# Reading a Phenylalanine-Rich Groove

One phenylalanine on this target gives the site its character: a flat aromatic ring beside a stretch of backbone open to hydrogen bonding, so a binder can meet it with grease and polar groups alike. The target is an acyl-coenzyme A synthetase/AMP-(fatty) acid ligase from Methanosarcinaceae, possibly one domain of it. Enzymes of this family activate acids with ATP before joining them to coenzyme A.

Target sequence: MTSLLSQFVSKTDFESYEDFQENFKILVPENFNFAYDVVDAYARNFPEKLAMIWCDDFGNERIFTFKDLKYYSDKAANFFVKHGIGKGDYVMLTLKSRYDFWFCILGLHKLGAIAVPATHMLKTRDIVYRIERAGLKMIVCIAEDDVPEQVDEAHAECGDVPLKKSQGRRRSPGRLD

Starting binder sequence: GDDDRRRQFQEALEPLLILALVLVSQARSKEQRERIIESFQKIAAKAAKKFERGFTDEDILEIAQSVSEVVKRVFS

Computed backbone of the complex, before any changes:
Amino acid sequence: MTSLLSQFVSKTDFESYEDFQENFKILVPENFNFAYDVVDAYARNFPEKLAMIWCDDFGNERIFTFKDLKYYSDKAANFFVKHGIGKGDYVMLTLKSRYDFWFCILGLHKLGAIAVPATHMLKTRDIVYRIERAGLKMIVCIAEDDVPEQVDEAHAECGDVPLKKSQGRRRSPGRLD
Amino acid sequence: GDDDRRRQFQEALEPLLILALVLVSQARSKEQRERIIESFQKIAAKAAKKFERGFTDEDILEIAQSVSEVVKRVFS
Repeated sequence: MTSLLSQFVSKTDFESYEDFQENFKILVPENFNFAYDVVDAYARNFPEKLAMIWCDDFGNERIFTFKDLKYYSDKAANFFVKHGIGKGDYVMLTLKSRYDFWFCILGLHKLGAIAVPATHMLKTRDIVYRIERAGLKMIVCIAEDDVPEQVDEAHAECGDVPLKKSQGRRRSPGRLD
Repeated sequence: GDDDRRRQFQEALEPLLILALVLVSQARSKEQRERIIESFQKIAAKAAKKFERGFTDEDILEIAQSVSEVVKRVFS
């Protein structure tokens, strides 16, 4: 275990299973922020260390180092700030299993904002419920299927309308790829 | 050897710890934070039972399933 991660555990060397079971504790500081305290710390100390491997059902693969995670989460944070998101604000994310999801999560965490992940299969009623219950300030949705249309319908039903931002490339209906 | 098994366990423990830490930052209350910590400590203890014989593919799948359940609860 690296010296960076060892600060978050009670001990790193155990004499037996019983020792581990009794004495292993995860220790998290009160003001802990994963994006700053782990990701960016790794980016400074071990920038080329592999952090995430993303793959899809079609054999596409993306490999991200901690330097990459810092870079993309910083860009996500800047995007959110540019659109008025700050500490305590609720942002819904409907991004499927894309790697952008994690960059948005980390970016929101850097701002002290609150991520509200949601399945891309939500319908208008589900979205209205979340807007009203959480007081969403922004919805970031994937530009696929009927997700943008479901968000638009929810906005039409709500008194306070969160900002809508679409992510990804909408696939043209009727085109064979 | 024992060094290979210790290395294998340490390699499995780091990803578990990283995931626990990211989920803690997503937690919306002290209660949810403590539940996440407790869940991952239990997963790690389960993995430690396999320390002596190393991890099989079946053990890795079981750990991944346990982790997936915690992730579902946090994001639900």

That phenylalanine is the target's Phe34. The binder is a 76-residue bundle of three helices. In the starting design, helix 1 does most of the work: Ile18, Leu21 and Val22 rest against Phe34, while the side chain of Ser25 hydrogen-bonds to its backbone. Helix 2 covers the target's Phe24, Ile26 and Val28, and helix 3 adds Phe75, against the target's Pro117.

None of these binders has been made or tested; structures and binding effects alike are computed.

Each step below asks about one or more mutations to the parent sequence, the best design so far. V22F, for example, means that valine 22 becomes phenylalanine. Try to answer before reading on.

## Around Phe34

Predict the consequence for target engagement of I18V, in the middle of helix 1, made together with F40W in helix 2.

Probably much weaker engagement, so the parent sequence stays as it was. The binder's Ile18 touches the target's Leu5 and Phe34; the smaller Val18 keeps only Phe34. Meanwhile Trp40 settles against the target's Ile26, which Phe40 hardly reached. Lost reach at position 18 may contribute, but the pair cannot tell us which mutation does the harm.

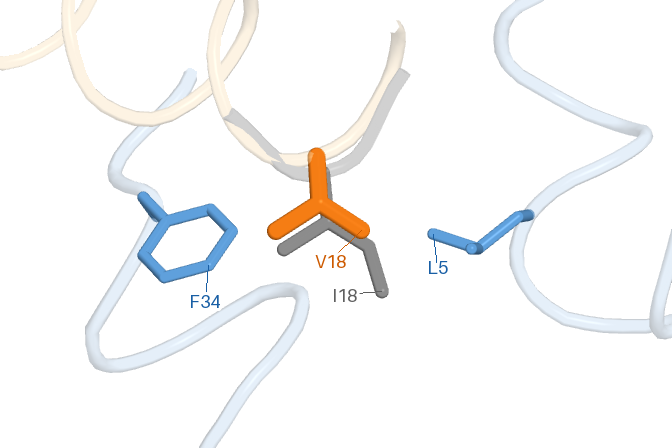
I18V in close-up, with the old side chain in gray, the new one in orange and the target's Leu5 and Phe34 in blue. Each close-up shows one of several predicted models, with close polar atoms joined by dashes; the text follows the consensus of the predictions, so the two can differ.

Is binding to the target enhanced by V22F, one helical turn further along helix 1?

Yes, it is predicted to be enhanced, and V22F is carried into the parent sequence. Val22 meets only the target's Phe34. Phe22 still does, and also reaches the target's Trp102, Ile105, Leu106 and His109. The likely reason is size: a larger aromatic side chain buries more greasy surface. Nearby, the binder's Glu14 gains a hydrogen bond to the target's Tyr42 and a salt bridge with its Lys49.

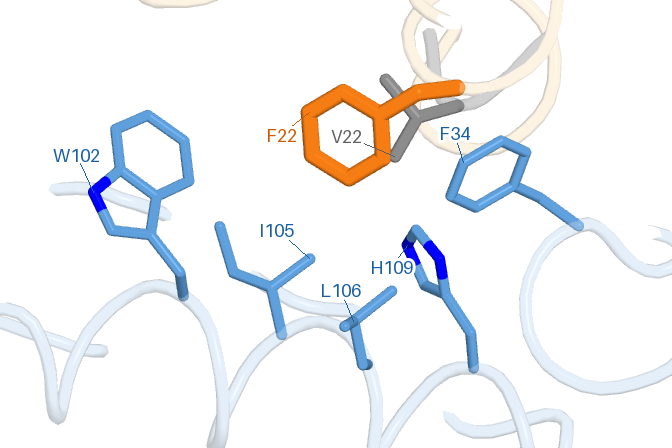
V22F in close-up, with the target's Phe34, Trp102, Ile105, Leu106 and His109.

Does I18F, back at position 18 and this time alone, do anything to binding at all?

Not really; the prediction is neutral, and the parent sequence keeps Ile18. Phe18 gives up the target's Leu5 but gains its Phe66, holding on to Phe34 and Val38. One greasy contact seems to pay for another. Glu14 loses its salt bridge with the target's Lys49, with no clear predicted cost.

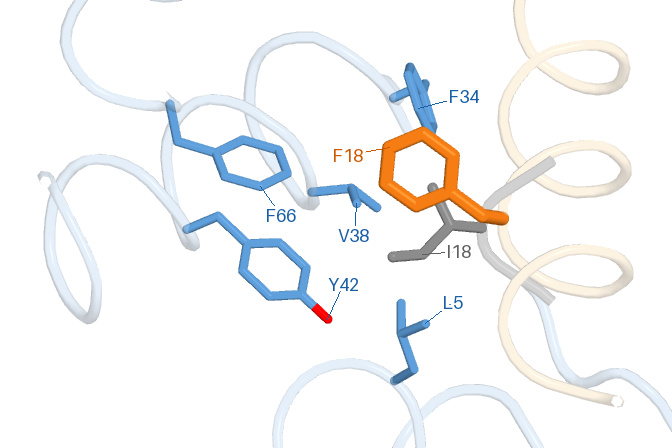
I18F in close-up, with the target's Leu5, Phe34, Val38, Tyr42 and Phe66.

## The first turns of helix 1

Compared with the parent sequence, does the version carrying both R6V and Q10M, near the start of helix 1, have improved binding to the target?

Yes, binding is predicted to improve, and both mutations join the parent sequence. Arg6 and Gln10 make only glancing contact with the target. Val6 now sits against the target's Phe14, Ser16 and Tyr17, and Met10 against its Met1, Phe14 and Phe20. Nonpolar side chains probably suit these aromatic neighbors better, though the pair leaves each mutation's share unknown.

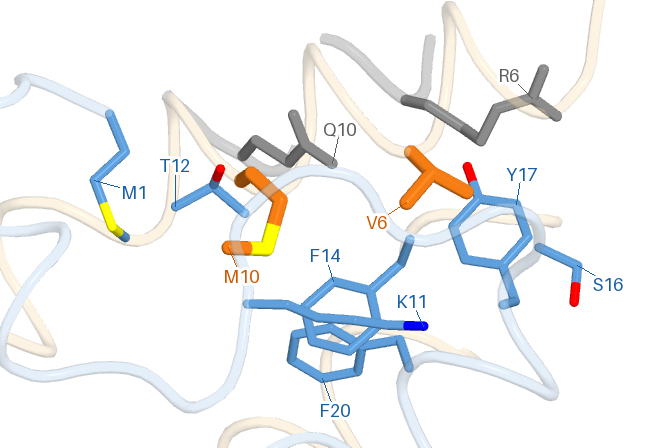
Q10M and R6V in close-up, with the target's Met1, Lys11, Thr12, Phe14, Ser16, Tyr17 and Phe20.

Pick the right word for the predicted binding of the variant with E11T and L13N, both in helix 1: stronger or weaker?

Weaker, and by a large margin, so neither mutation is kept. Thr11 does gain a side-chain hydrogen bond to the backbone of the target's Met1. But Leu13 had been resting on the target's Phe20, and Asn13 finds no lasting contact. Putting a polar side chain where a greasy one met an aromatic ring is a plausible cause, though the two mutations were not separated. Further off, the binder's Arg33 also loses its hold on the target's Val28.

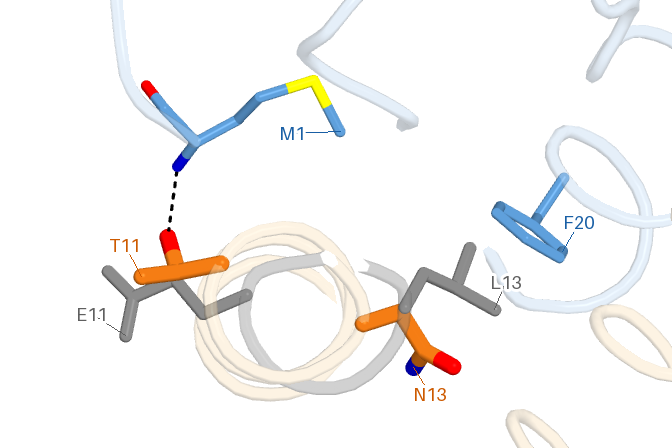
L13N and E11T in close-up, with the target's Met1 and Phe20.

## Helix 2 and the ring of Phe20

Predict the consequence for target engagement of F40Y and E52L, both in helix 2.

Probably much weaker engagement; the parent sequence is unchanged. The direct contacts do not explain why. Position 40 only grazes the target's Ile26 before and after, and position 52 stays against the target's Tyr17 as either glutamate or leucine. The visible losses are elsewhere: Met10 and Leu17 let go of the target's Met1, and Phe22 of its Leu106. Neither mutation can be blamed alone.

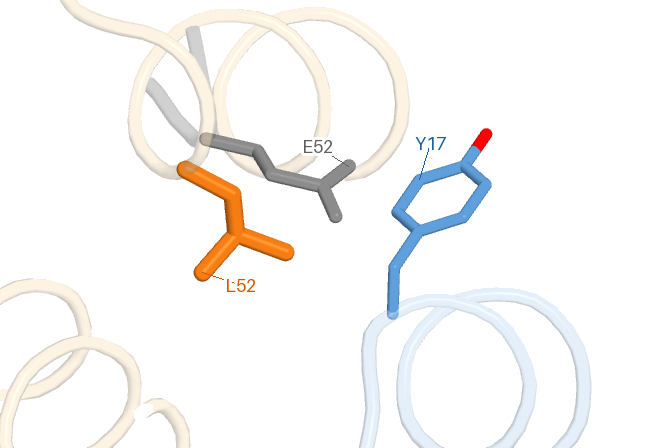
E52L in close-up, with the target's Tyr17.

Is binding to the target enhanced by F9V, near the start of helix 1?

No, it is predicted to be diminished, and Phe9 stays. Phe9 lies against the target's Phe20, whereas Val9 makes no lasting contact with the target. The smaller side chain probably leaves that aromatic ring less well covered. With only one mutation here, the predicted loss belongs to position 9.

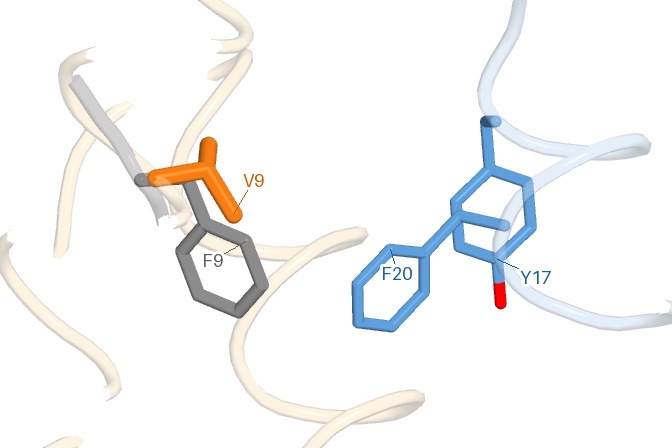
F9V in close-up, with the target's Tyr17 and Phe20.

## The far end of helix 1 and its neighbor Gln41

Does S25Q, towards the end of helix 1, do anything to binding at all?

Not really; it is predicted to be neutral, and Ser25 remains in the parent sequence. Both side chains hydrogen-bond to the backbone of the target's Phe34 and touch its ring. Gln25 is longer and also reaches the target's His109, but that extra contact brings no clear predicted gain. What the two share, a polar group for the Phe34 backbone, may be what counts.

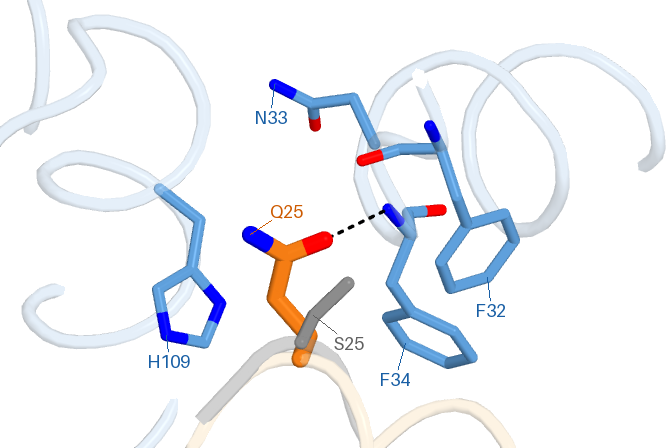
S25Q in close-up, with the target's Phe32, Asn33, Phe34 and His109.

Compared with the parent sequence, does the version with S25Q plus Q41E, the latter in helix 2, have improved binding?

No, binding is predicted to be on a par, and neither mutation is carried forward. Gln25 again bonds to the Phe34 backbone and touches the target's His109, now with Asn33 as well. Glu41 does just what Gln41 did: it lies against the target's Phe24, Lys25 and Ile26, with a side-chain hydrogen bond to the backbone of Ile26. Unchanged contacts fit an unchanged prediction.

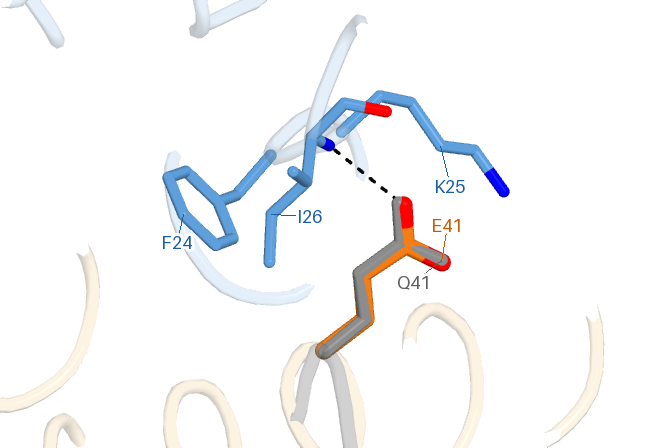
Q41E in close-up, with the target's Phe24, Lys25 and Ile26.

## Back along helix 1

Pick the right word for the predicted binding of the variant with D3E and V6K, at the start of helix 1: stronger or weaker?

Neither; the two are about equal, and the parent sequence stands. Position 3 has little to do with the target in either form. Val6 gives up its contacts with the target's Phe14, Ser16 and Tyr17, while Lys6 hydrogen-bonds to the backbone of Phe14 and Glu15. Polar contacts may be making up for the greasy ones lost.

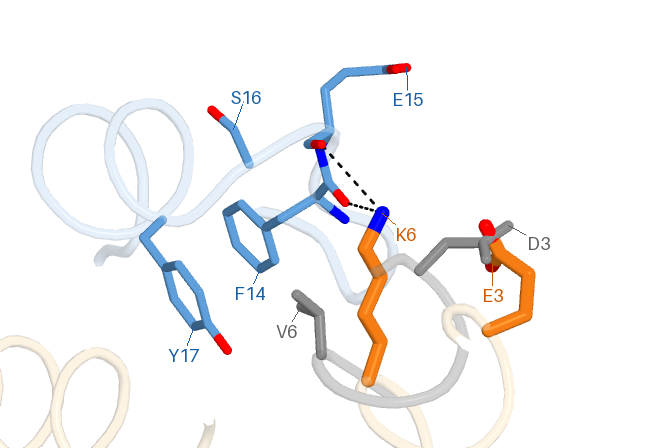
V6K and D3E in close-up, with the target's Phe14, Glu15, Ser16 and Tyr17.

Predict the consequence for target engagement of L17A, in the middle of helix 1.

Probably much weaker engagement, so Leu17 stays. Leu17 fills a greasy patch made by the target's Met1, Leu5, Val9 and Ile26. Ala17 only brushes Met1 and Leu5. The likely reason is lost size: alanine is nonpolar too, but too small to cover the patch. A new hydrogen bond from Glu14 to the target's Thr2 does not rescue the prediction.

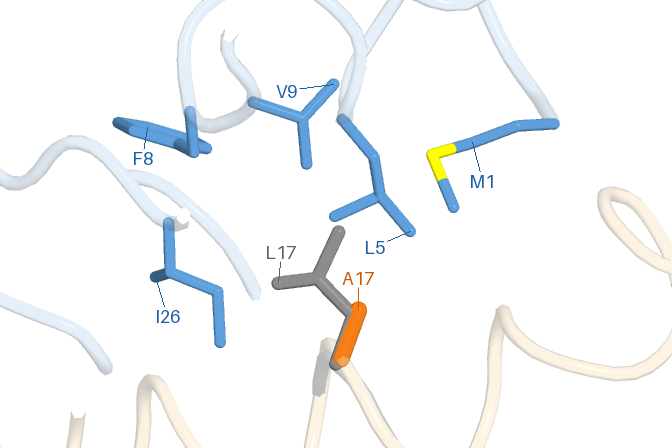
L17A in close-up, with the target's Met1, Leu5, Phe8, Val9 and Ile26.

Is binding to the target enhanced by V6K when it is made alone?

No, it is predicted to be essentially unaltered, and Val6 is retained. Lys6 again trades greasy contacts for a side-chain hydrogen bond to the backbone of the target's Phe14. Next door, Met10 loses the target's Phe20 but touches its Thr12. Position 6 seems to accept either kind of contact.

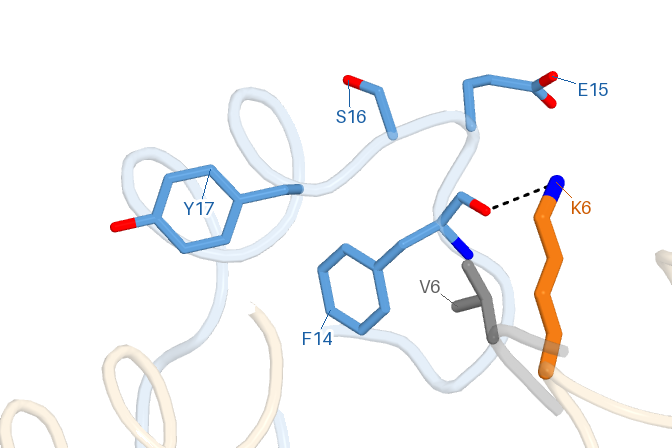
V6K in close-up, with the target's Phe14, Glu15, Ser16 and Tyr17.

## Helix 3 and the outer face of helix 2

Does Q41E combined with F75M, the latter near the end of helix 3, do anything to binding at all?

Not really; the prediction is neutral, and neither mutation is kept. Glu41 repeats the contacts of Gln41. Phe75 touches the target's Phe101, Trp102, Ile105 and Pro117, while Met75 keeps Phe101 and Trp102. Methionine is also large and nonpolar, which may be enough here.

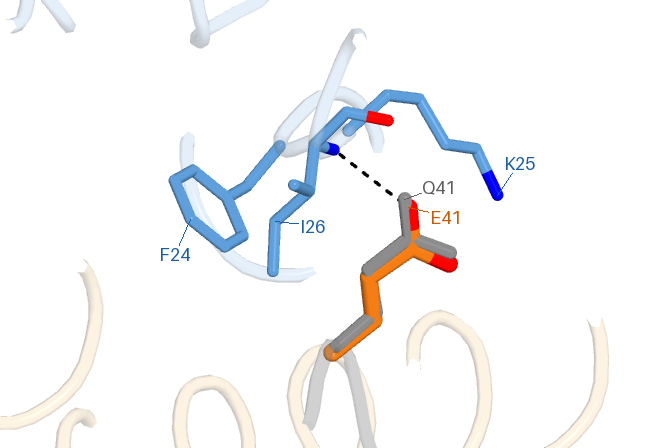
Q41E in close-up, with the target's Phe24, Lys25 and Ile26.

Compared with the parent sequence, does the version with A64D, in helix 3, have improved binding?

No, binding is predicted to be on a par, and Ala64 stays. Neither alanine nor aspartate has a lasting contact with the target at this position, so little change is to be expected, even from an added negative charge.

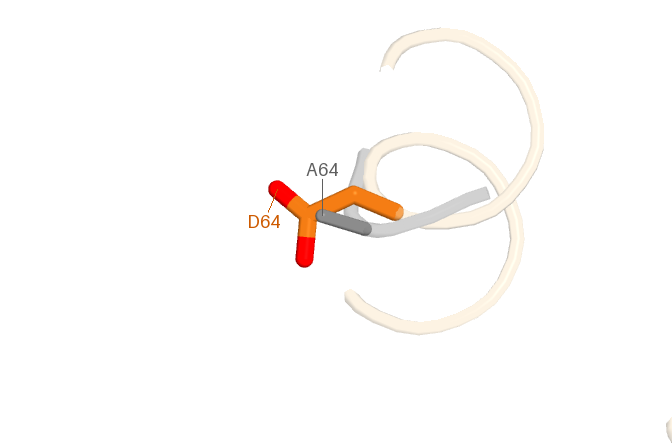
A64D in close-up, where no target residue lies near enough to be drawn.

Pick the right word for the predicted binding of the variant with Q41E and A45D, both in helix 2: stronger or weaker?

Neither; about equal, and the parent sequence is unchanged. Glu41 once more matches Gln41. Ala45 makes a hydrogen bond to the target's Gln21 through its own backbone; Asp45 instead rests against Gln21. The exchange appears to cost nothing clear.

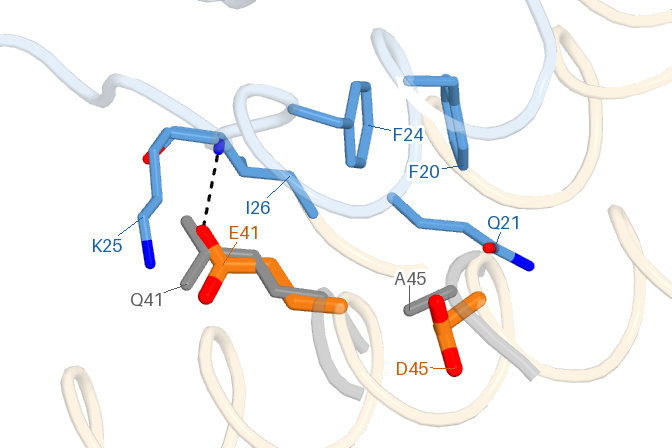
Q41E and A45D in close-up, with the target's Phe20, Gln21, Phe24, Lys25 and Ile26.

Predict the consequence for target engagement of D3N, in helix 1, with F75K, in helix 3.

Probably weaker engagement, so both are set aside. Asn3, like Asp3, hardly meets the target. Lys75 loses the whole greasy patch of Phe101, Trp102, Ile105 and Pro117 that Phe75 had covered. A charged side chain probably suits that patch poorly, but the mutations came together, and Ser25 also loses its hydrogen bond to the Phe34 backbone.

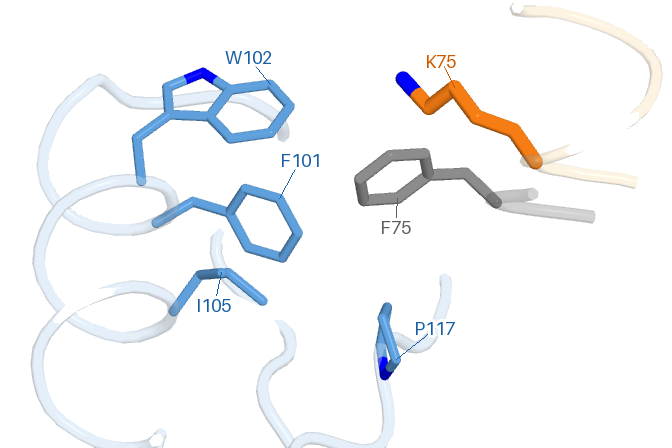
F75K in close-up, with the target's Phe101, Trp102, Ile105 and Pro117.

Is binding to the target enhanced by Q41E on its own?

No, it is predicted to be essentially unaltered, and Gln41 stays. The contacts with the target's Phe24, Lys25 and Ile26 persist, as does the hydrogen bond to the Ile26 backbone. Glutamate's negative charge might be expected to favor the positive Lys25, yet no clear benefit is predicted.

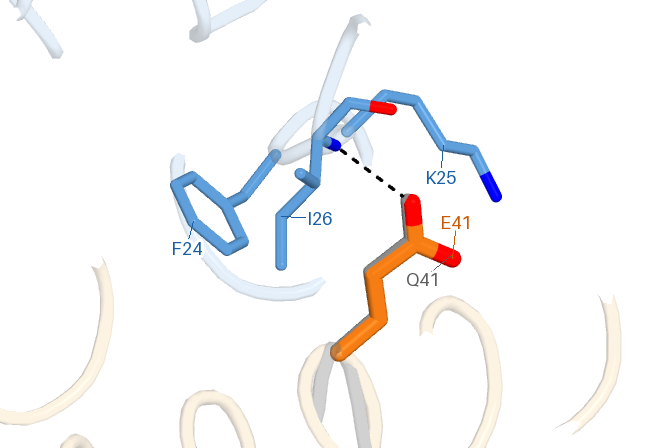
Q41E in close-up, with the target's Phe24, Lys25 and Ile26.

Does F75M, alone this time, do anything to binding at all?

Not really; it is predicted to be neutral, and Phe75 stays. Met75 keeps the target's Phe101 and Pro117 while giving up Trp102 and Ile105. A large nonpolar side chain seems to serve here whether or not it is aromatic.

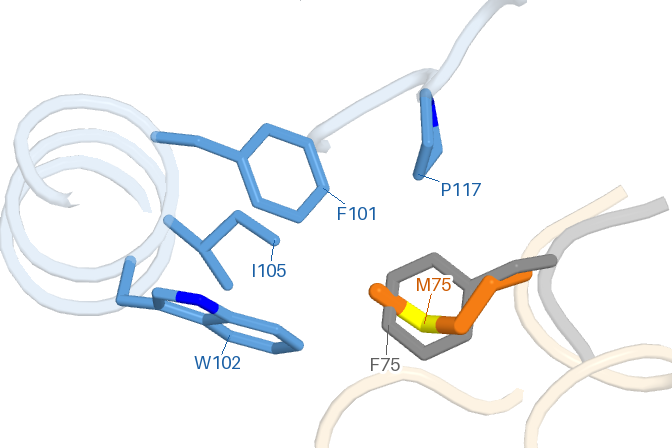
F75M in close-up, with the target's Phe101, Trp102, Ile105 and Pro117.

## The whole interface, and what this target wants

The best design overall is the starting sequence with V22F, R6V and Q10M. Its predicted binding is far better than that of the start.

Final binder sequence: GDDDRVRQFMEALEPLLILALFLVSQARSKEQRERIIESFQKIAAKAAKKFERGFTDEDILEIAQSVSEVVKRVFS

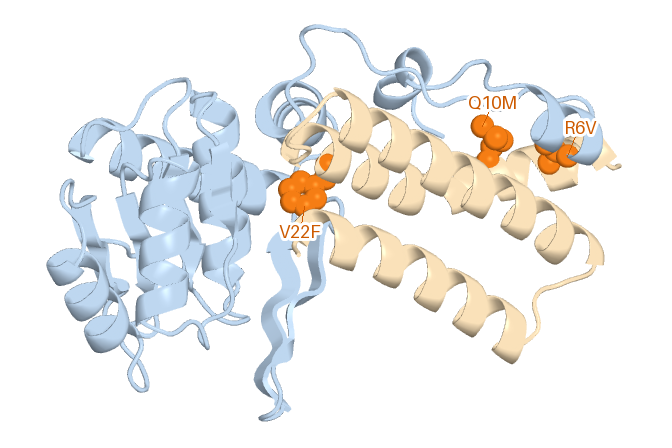
The whole final complex, with the target in pale blue, the binder in pale orange and the side chains that differ from the start as orange spheres.

The predictions favor a helix 1 with a continuous greasy face. Position 17 wants a side chain with the bulk of leucine, since alanine alone costs a great deal. Position 9 favors phenylalanine over valine against the target's Phe20. Leucine at 13 looks important too, although its replacement by asparagine was tried only alongside E11T. Position 22 favors a large aromatic that reaches past Phe34 to Trp102 and its neighbors.

Other positions look more forgiving. Isoleucine and phenylalanine do equally well at 18; valine appeared only in a poor pair. Valine and lysine are alike at 6, and methionine at 10 is promising but was never isolated from R6V. At 25, serine or glutamine can supply the hydrogen bond to the Phe34 backbone, and at 41, glutamine or glutamate can do the same for Ile26. Position 75 accepts phenylalanine or methionine.

The predictions advise against shrinking the greasy side chains at 9 and 17. They also urge caution about a polar one at 13 or a charged one at 75, where the evidence comes from pairs. Position 40 deserves care as well: both of its replacements appeared in much weaker pairs, for reasons the contacts do not settle.